# Substitutions in a minibinder against an AN1-type domain-containing protein

The target is an AN1-type domain-containing protein from unclassified Chloroflexota.

Target sequence (possibly a single domain): MALHCEKGLLPFSCREPVVEQCIYCGKHFCVKHGHVEKASCNNIICSRNYKRDRAFKERELWEEERRRVGLERNASNLCGSPECINEVYVACGHCEVLFCPNHVSRCTFSFNTYSRRTTTRVQGDITLCEACKPHLKEYKRDHYE

Starting binder sequence: NRIEELEILAEMVREAARSGRFDVDTLDDLLETIADFLDVDQADILEDPYFDPDSPQAAARLIKRMLRKIDERIRRERERQ

This is the structural model for those sequences.
């Protein structure tokens, strides 16, 4: 366990007391070399990873709130898209909120598979709302790969 | 003695450039060490919030920025003396 900050290069290495360990690089840092509240040091890569993780969490919270509102609207037979006055038509394959035809799309994909004697073209689709379209690649991975 | 330390920092950067090795750990250690010594934010030297450590072009730009900041400080220190 480090007793002093592990940042800096000889002969300029830091000697300050440790306040936290970075979750991204594992190095212990002092108050000058990181943020305890982020559990992240000021390293370029660690800061980038923190920002990416934060953006991902913010997106998850946004999607959760959007789903909650959409389901509330669905209880009144309204499309899950905010401010839409159309009636429900079909569920999004990812969030399960019901939408009208204008706020949902059938997303298709295809790829080849190879076996001993044949090449088979696989086709798939999923109906997604605009907010869930980024999840198409995840759906392909989880159900066809 | 401060000028001597700044010259050591500059040589460390030039050695990285001469070796042609741009691994992220080396660049990050240099940037952090230089920013600490100069008492500036790393972001003021990096000037690229989306820095790609795998890009040789981005690494080369960072090296030039570090040397520029060190040289600017050396000039300031010489003017004080």
């Amino acid at each position: 366990m480090a007793l002093h900050c592990e940042k800096g290069l000889l002969p300029f290495s830091c000697r300050e007391p440790v306040v936290e360990q970075c979750i991204y690089c594992g190095k212990h840092f002092c108050v000058k070399h990181g943020h305890v509240e982020k559990a992240s040091c000021n390293n370029i890569i660690c800061s980038r990873n923190y920002k990416r993780d934060r953006a991902f969490k913010e997106r998850e919270l946004w999607e959760e709130e959007r789903r909650r509102v959409g389901l509330e609207r669905n209880a009144s037979n309204l499309c899950g898209s905010p401010e839409c006055i159309n009636e429900v038509y079909v569920a999004c394959g990812h969030c399960e909120v019901l939408f009208c035809p204008n706020h949902v799309s059938r997303c298709t994909f295809s790829f080849n598979t190879y076996s001993r004697r044949t090449t088979t073209r696989v086709q798939g689709d999923i109906t997604l709302c605009e907010a869930c379209k980024p999840h198409l690649k995840e759906y392909k991975r989880d159900h066809y790969e | 003695n401060r000028i001597e330390e700044l010259e050591i920092l500059a040589e460390m950067v030039r050695e990285a450039a001469r070796s042609g090795r741009f691994d992220v750990d080396t660049l990050d250690d240099l940037l952090e060490t230089i920013a600490d010594f100069l008492d500036v934010d790393q972001a003021d030297i990096l000037e690229d919030p989306y820095f790609d450590p795998d890009s040789p072009q981005a690494a080369a730009r960072l090296i030039k920025r570090m040397l520029r900041k060190i040289d600017e400080r050396i000039r300031r220190e010489r003017e004080r003396q």

All structures and changes in binding described here are computed predictions, not measurements.

## Trial 1: L9N/P53A

Engagement of the target by the L9N/P53A variant is predicted to wane, so the starting binder remains the parent sequence. Binder Leu9, in helix 1, originally rests against target Phe12, and the binder's loop residue Pro53 against target Ile45. The variant cannot be placed reliably; reduced nonpolar surface at either position may be responsible.

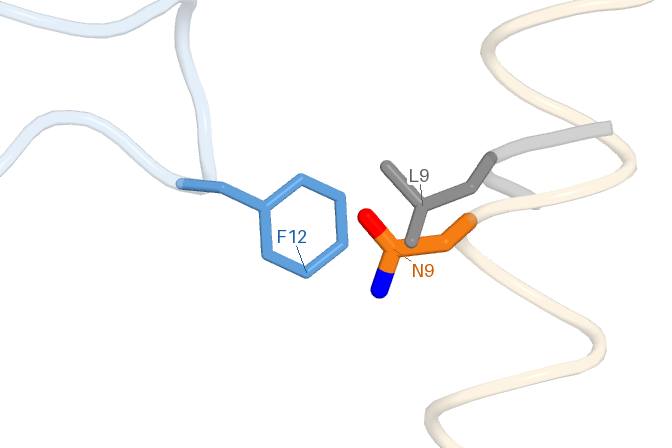
L9N beside target Phe12, with the old side chain in gray, the new one in orange and the target in blue. Throughout, dashed lines are the polar contacts of just the one model drawn; only those that persist from model to model count as bonds in the text.

## Trial 2: E5F/Q42A

If the binder undergoes E5F/Q42A, its complex is expected to form about as readily, and the pair is not kept. Binder Phe5 lies against target Phe12, as glutamate does. In helix 3, Ala42 gives up glancing contacts with target Asn42 and Ile44, while binder Pro53 leaves target Ile45. The added aromatic ring brings no evident benefit in this pairing.

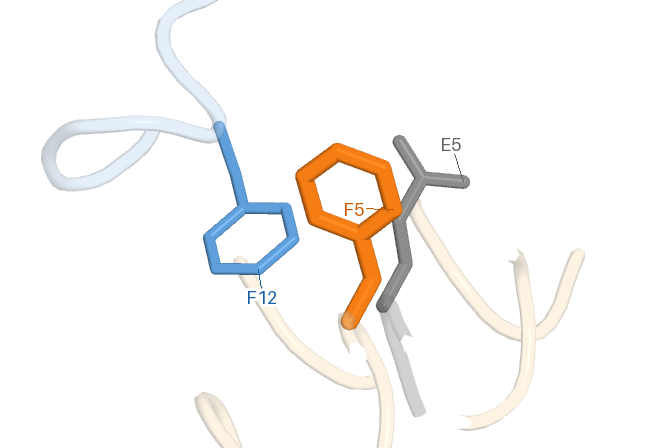
E5F beside target Phe12.

## Trial 3: M12Q/E32D

In a word, the prediction for M12Q/E32D is worse, and the parent sequence stands. Binder Met12 contacts target Leu9 and Phe12, while Glu32, in binder helix 2, forms a salt bridge with target Lys7 and meets His33. The variant has no dependable modelled position. Glutamine may be too polar for its hydrophobic neighbors, or aspartate too short despite retaining the charge.

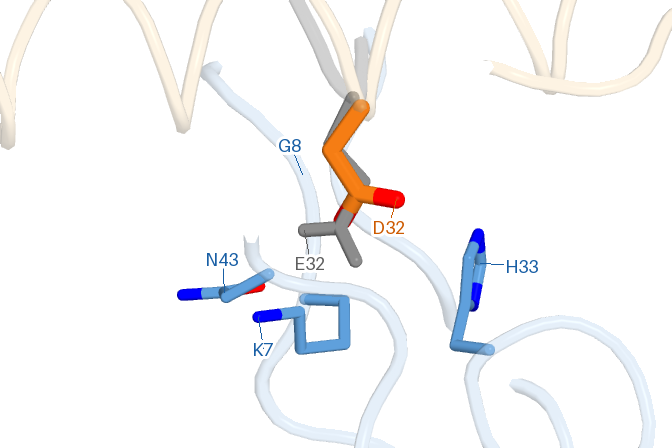
E32D with target Lys7, His33 and Asn43.

## Trial 4: L9W/V24Q

Modelled engagement by the L9W/V24Q variant weakens, and neither substitution is retained. Binder Leu9 and Val24 make hydrophobic contacts with target Phe12 and Ile45, respectively, but the placement of their replacements is uncertain. Tryptophan could crowd the first site, and a polar amide could suit the second poorly.

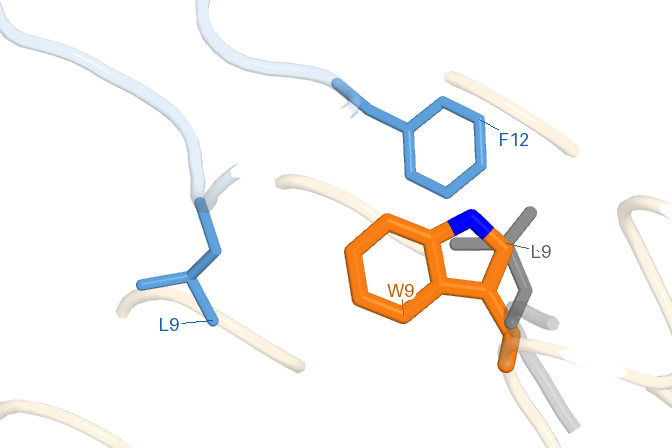
Binder L9W with target Leu9 and Phe12.

## Trial 5: E5R/Q42K

With E5R/Q42K, the complex is predicted to form more readily, and this variant becomes the parent sequence. Binder Arg5 preserves the contact with target Phe12. Where binder Gln42 only grazes target Asn42 and Ile44, Lys42 donates a hydrogen bond to the Asn42 backbone. That bond may contribute to the gain, which comes although binder Asp29 loses its salt bridge to target Lys27 and binder Leu31 its packing against target Ile44.

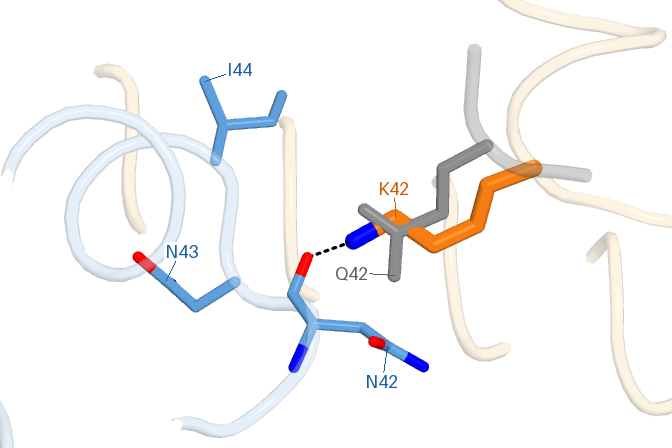
Binder Q42K with target Asn42, Asn43 and Ile44.

## Trial 6: E32Y/D52G

The computed verdict on E32Y/D52G is far worse, and the pair is discarded. It removes the salt bridge from binder Glu32 to target Lys7 and places a bulky ring at a position adjoining target His33. Binder Asp52 only brushes target Arg48, although glycine could loosen its loop. No reliable complex emerges to distinguish these explanations.

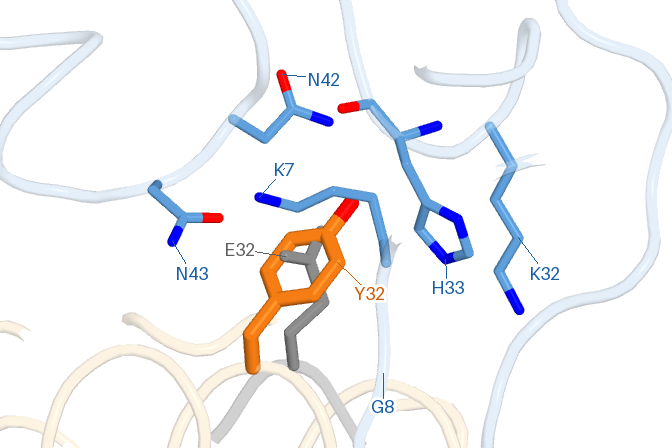
E32Y with target Lys7, His33, Asn42 and Asn43.

## Trial 7: R5M/D41P

Predicted engagement by the R5M/D41P variant persists essentially unchanged, so the parent sequence is retained. Binder Met5 takes over arginine's contact with target Phe12, and neither aspartate nor proline at binder loop position 41 touches the target consistently. A positive charge at position 5 appears unnecessary for this packing.

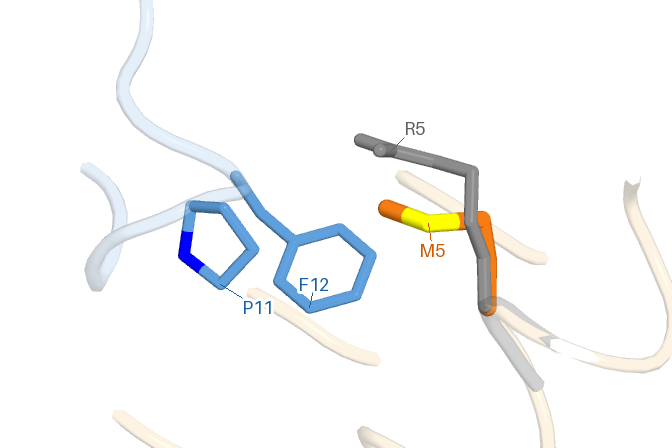
R5M with target Pro11 and Phe12.

## Trial 8: E32Q/F37Y

If the binder acquires E32Q/F37Y, its complex is expected to form more readily, and both substitutions are carried forward. Binder Gln32 stays against target His33 but exchanges the Lys7 salt bridge for a hydrogen bond to target Asn42. Glutamine has glutamate's reach and can donate as well as accept hydrogen bonds, which may suit this polar site. Binder Tyr37 preserves the aromatic contact with target Phe12, and either change could underlie the gain.

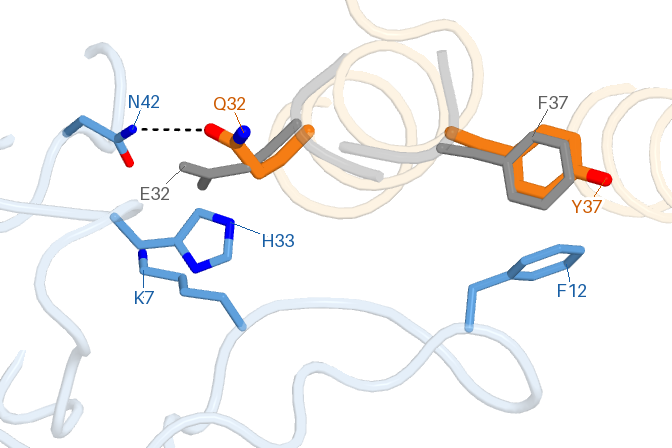
E32Q/F37Y with target Lys7, Phe12, His33 and Asn42.

## Trial 9: D25Y/L67D

In a word, the prediction for D25Y/L67D is neutral, and the pair is not adopted. Binder Asp25 scarcely reaches target Asn43, whereas Tyr25 lies against target Ile45 and hydrogen-bonds to Arg48. Binder Ile8 gains contact with target Pro11, and binder Asp54 a salt bridge to Arg48. However, binder Val24 leaves target Ile45, and binder Phe51 leaves Ile44 and Arg48.

These changes may cancel out. Binder position 67 has no persistent target contact in either form, but replacing leucine with aspartate could also destabilize helix 4.

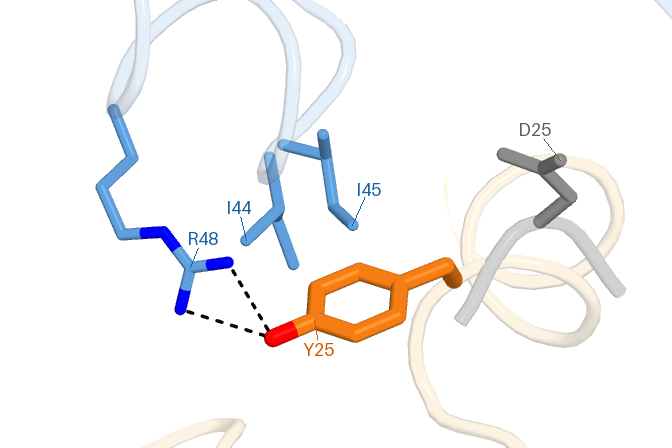
D25Y with target Ile44, Ile45 and Arg48, with the old binder superimposed on the new pose.

## Trial 10: L9Y/D28M

Engagement by the L9Y/D28M variant is predicted to fall sharply, leaving the parent sequence in place. Binder Asp28 nestles against target Asn43 and Ile44, hydrogen-bonding to the former and to the backbone of the latter. Methionine is poorly equipped to replace these bonds, and binder Tyr9 may fit target Phe12 less well than leucine. The variant's own contacts remain unresolved.

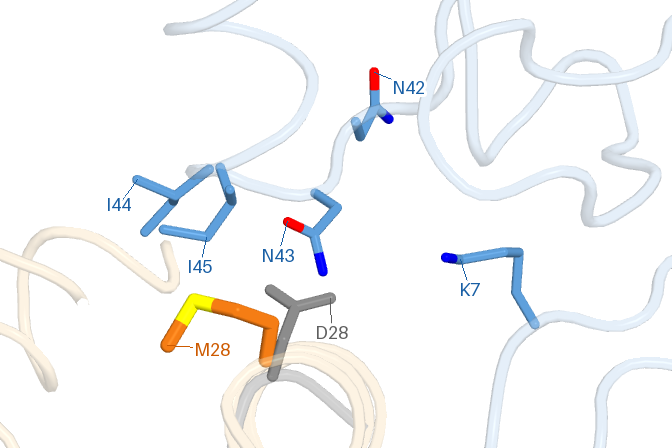
D28M with target Asn42, Asn43, Ile44 and Ile45.

## Trial 11: Q32L/F51Y

With Q32L/F51Y, the modelled complex forms less readily, and the pair is dropped. Binder Leu32 contacts target Lys7 and His33 but cannot reproduce glutamine's hydrogen bond to Asn42. Binder Tyr51 stays on target Ile44, while the backbone hydrogen bond linking Phe51 to target Arg48 disappears. Since packing survives at both sites, the missing polar interactions are a plausible cause.

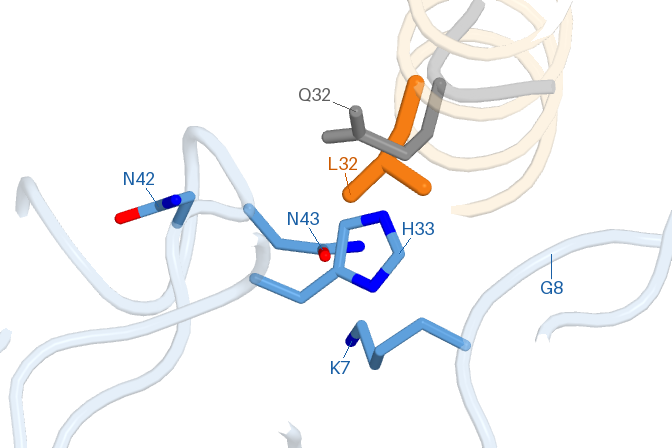
Q32L with target Lys7, His33 and Asn42.

## Trial 12: R5L/Q32H

The computed outcome for R5L/Q32H is much worse, and the parent sequence stands. Binder Arg5 contacts target Phe12, and binder Gln32 contacts target His33 and Asn42, but the variant yields no trustworthy arrangement. Because position 5 accepts several side chains, suspicion falls on the shorter, more rigid histidine, although an effect of leucine is not excluded.

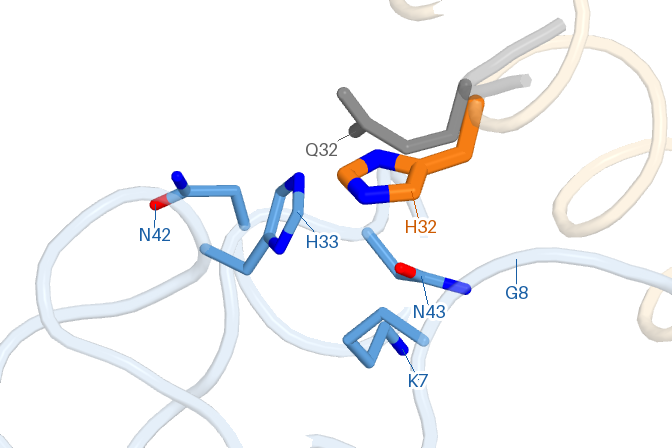
Q32H with target Lys7, His33 and Asn42.

## Trial 13: K42N/P53Q

Predicted engagement by the K42N/P53Q variant wanes, and neither substitution is kept. The shorter asparagine at binder position 42 loses lysine's hydrogen bond to the target Asn42 backbone. Binder Gln53 trades proline's packing against target Ile45 for a hydrogen bond to Arg48.

Elsewhere, binder Asp28, Gln32 and Phe51 lose interactions with target Asn43, Asn42 and Ile44, respectively. A new bond from Asp28 to the target Ile45 backbone and packing of binder Leu31 against Ile44 apparently do not compensate.

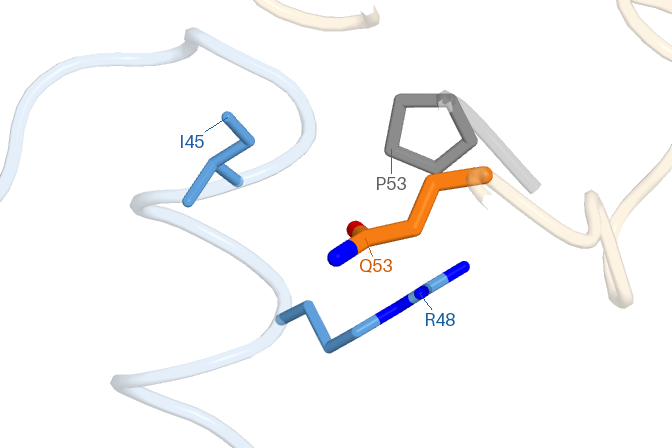
P53Q with target Ile45 and Arg48.

## Trial 14: V24I/D29F

If the binder undergoes V24I/D29F, its complex is expected to form far less readily, so the pair is rejected. In the parent sequence, binder Val24 meets target Ile45, while binder Asp29 rests on target Leu9 and again pairs with Lys27. The variant cannot be positioned with confidence. Replacing a charged partner with a large ring seems the likelier cause, though isoleucine also adds bulk.

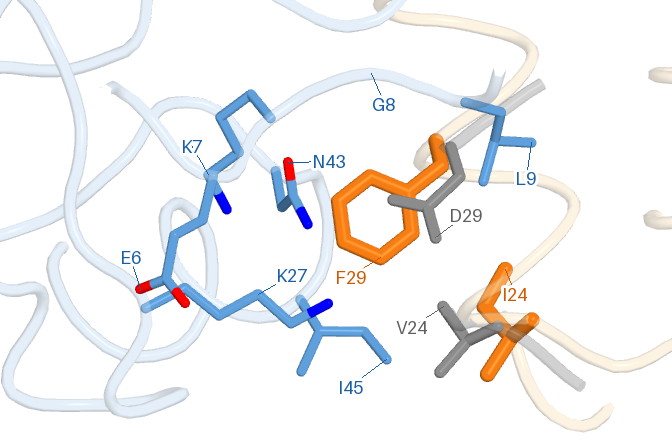
V24I/D29F with target Leu9, Lys27, Asn43 and Ile45.

## Trial 15: M12L/L31F

In brief, the prediction for M12L/L31F is far worse, and the parent sequence is unchanged. Binder Met12 lies against target Leu9 and Phe12, whereas Leu12 only skims Leu10 and Phe12. Binder Phe31 meets target Ile44 more fully than leucine does, but binder Gln32 loses its bond to target Asn42. Methionine's flexible, unbranched chain may reach a surface that leucine cannot.

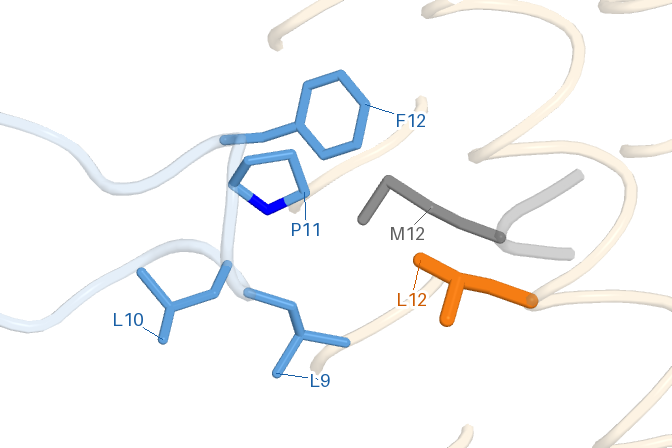
M12L with target Leu9, Leu10, Pro11 and Phe12.

## Trial 16: D25Y/Y50K

Engagement by the D25Y/Y50K variant is predicted to intensify, and it becomes the parent sequence. In place of aspartate's marginal contact with target Asn43, binder Tyr25 spreads across target Cys25, Asn43 and Ile45, with a backbone hydrogen bond to Asn43. Binder Val24 and Pro53 gain contact with target Ile44. Binder Asp54 forms a salt bridge to target Arg48, which loses its backbone bond with binder Phe51.

Neither residue at binder position 50 contacts the target steadily. The broader packing of Tyr25 plausibly helps, but the neutral prediction for D25Y/L67D suggests that the accompanying substitution also matters.

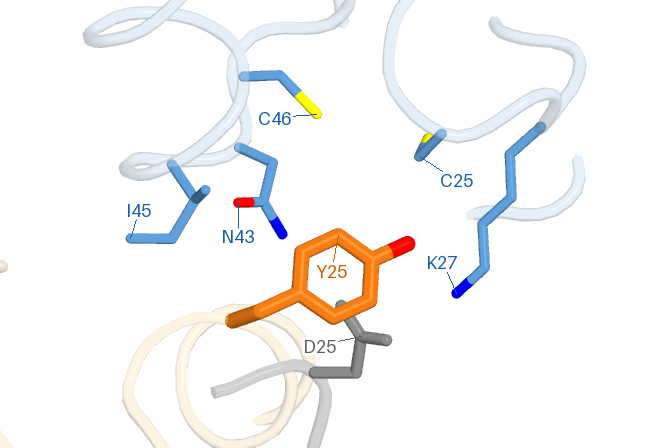
Binder D25Y with target Cys25, Asn43 and Ile45.

## Trial 17: L9F/D28S

With L9F/D28S, the complex is predicted to form much less readily, and the pair is discarded. Binder Phe9 still meets target Phe12, but Ser28 lacks aspartate's hydrogen bonds and hardly reaches target Asn43 and Ile44. Binder Met12 and Thr33 lose interactions with target Leu9, as does binder Val24 with target Ile44. New bonds from binder Asp29 to target Lys7 and Asn43 seem insufficient to offset this widespread loosening.

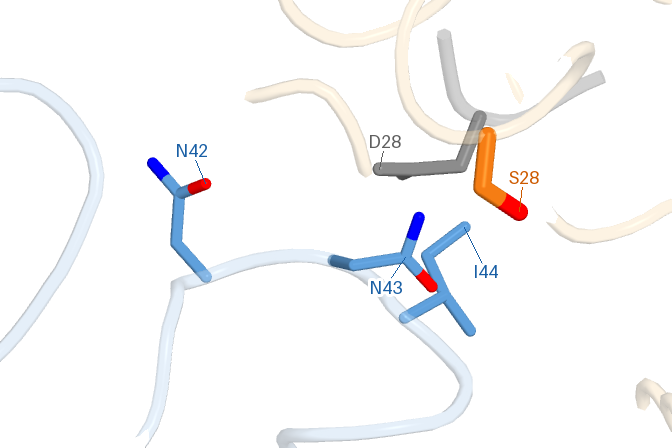
D28S with target Asn42, Asn43 and Ile44.

## Trial 18: D36L/Y37M

The computed verdict on D36L/Y37M is far worse, and the parent sequence is retained. Binder Asp36 hydrogen-bonds to target His33, whereas Leu36 lies against target Ser13 and Cys14. Binder Met37 keeps tyrosine's contact with target Phe12, but binder Leu9 and Met12 lose theirs, and Val24 leaves target Ile44. Although binder Gln32 gains contact with target Lys7 and a bond to His33, the disrupted hydrophobic cluster probably costs more.

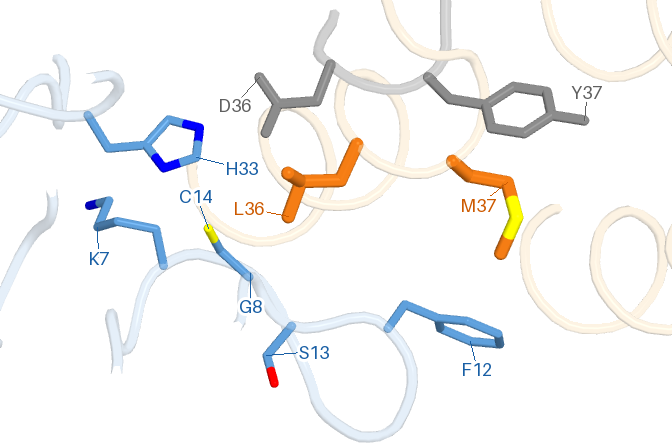
D36L/Y37M with target Phe12, Ser13, Cys14 and His33.

## Final design and interface preferences

The best design carries E5R/D25Y/E32Q/F37Y/Q42K/Y50K. It is predicted to bind far better than the starting binder, with moderate confidence in the modelled interface.

Final binder sequence: NRIERLEILAEMVREAARSGRFDVYTLDDLLQTIADYLDVDKADILEDPKFDPDSPQAAARLIKRMLRKIDERIRRERERQ

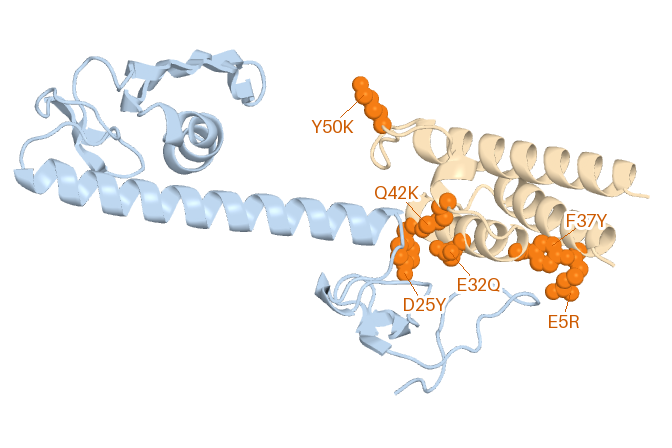
The final complex, with the target in pale blue, the binder in pale orange and side chains that differ from the start as orange spheres.

Because all substitutions are paired, preferences at single positions are inferences. The predictions favor hydrophobic coverage of two target patches. Binder Ile8, Leu9, a flexible Met12 and an aromatic residue at 37 surround target Phe12, with Met12 and Leu30 covering target Leu9. Binder Val24, Tyr25, Phe51 and Pro53 cover target Ile44 and Ile45. Binder position 5 is comparatively permissive.

Around these patches, the predictions favor polar side chains of suitable reach. Binder Asp28 bonds to target Asn43 and the Ile44 backbone, binder Gln32 and Lys42 to target Asn42, binder Thr33 to the target Leu9 backbone, and binder Asp36 to target His33. Binder Asp29 complements target Lys27, and binder Asp54 complements target Arg48 and Arg52.

The predictions argue against replacing the binder's aspartates at 28, 29 and 36, introducing asparagine or aromatic residues at 9, or exchanging Met12 for leucine or glutamine. Aspartate, leucine, histidine or tyrosine at 32, and the tested replacements of Val24 and Pro53, likewise appear only in variants with weaker predicted binding.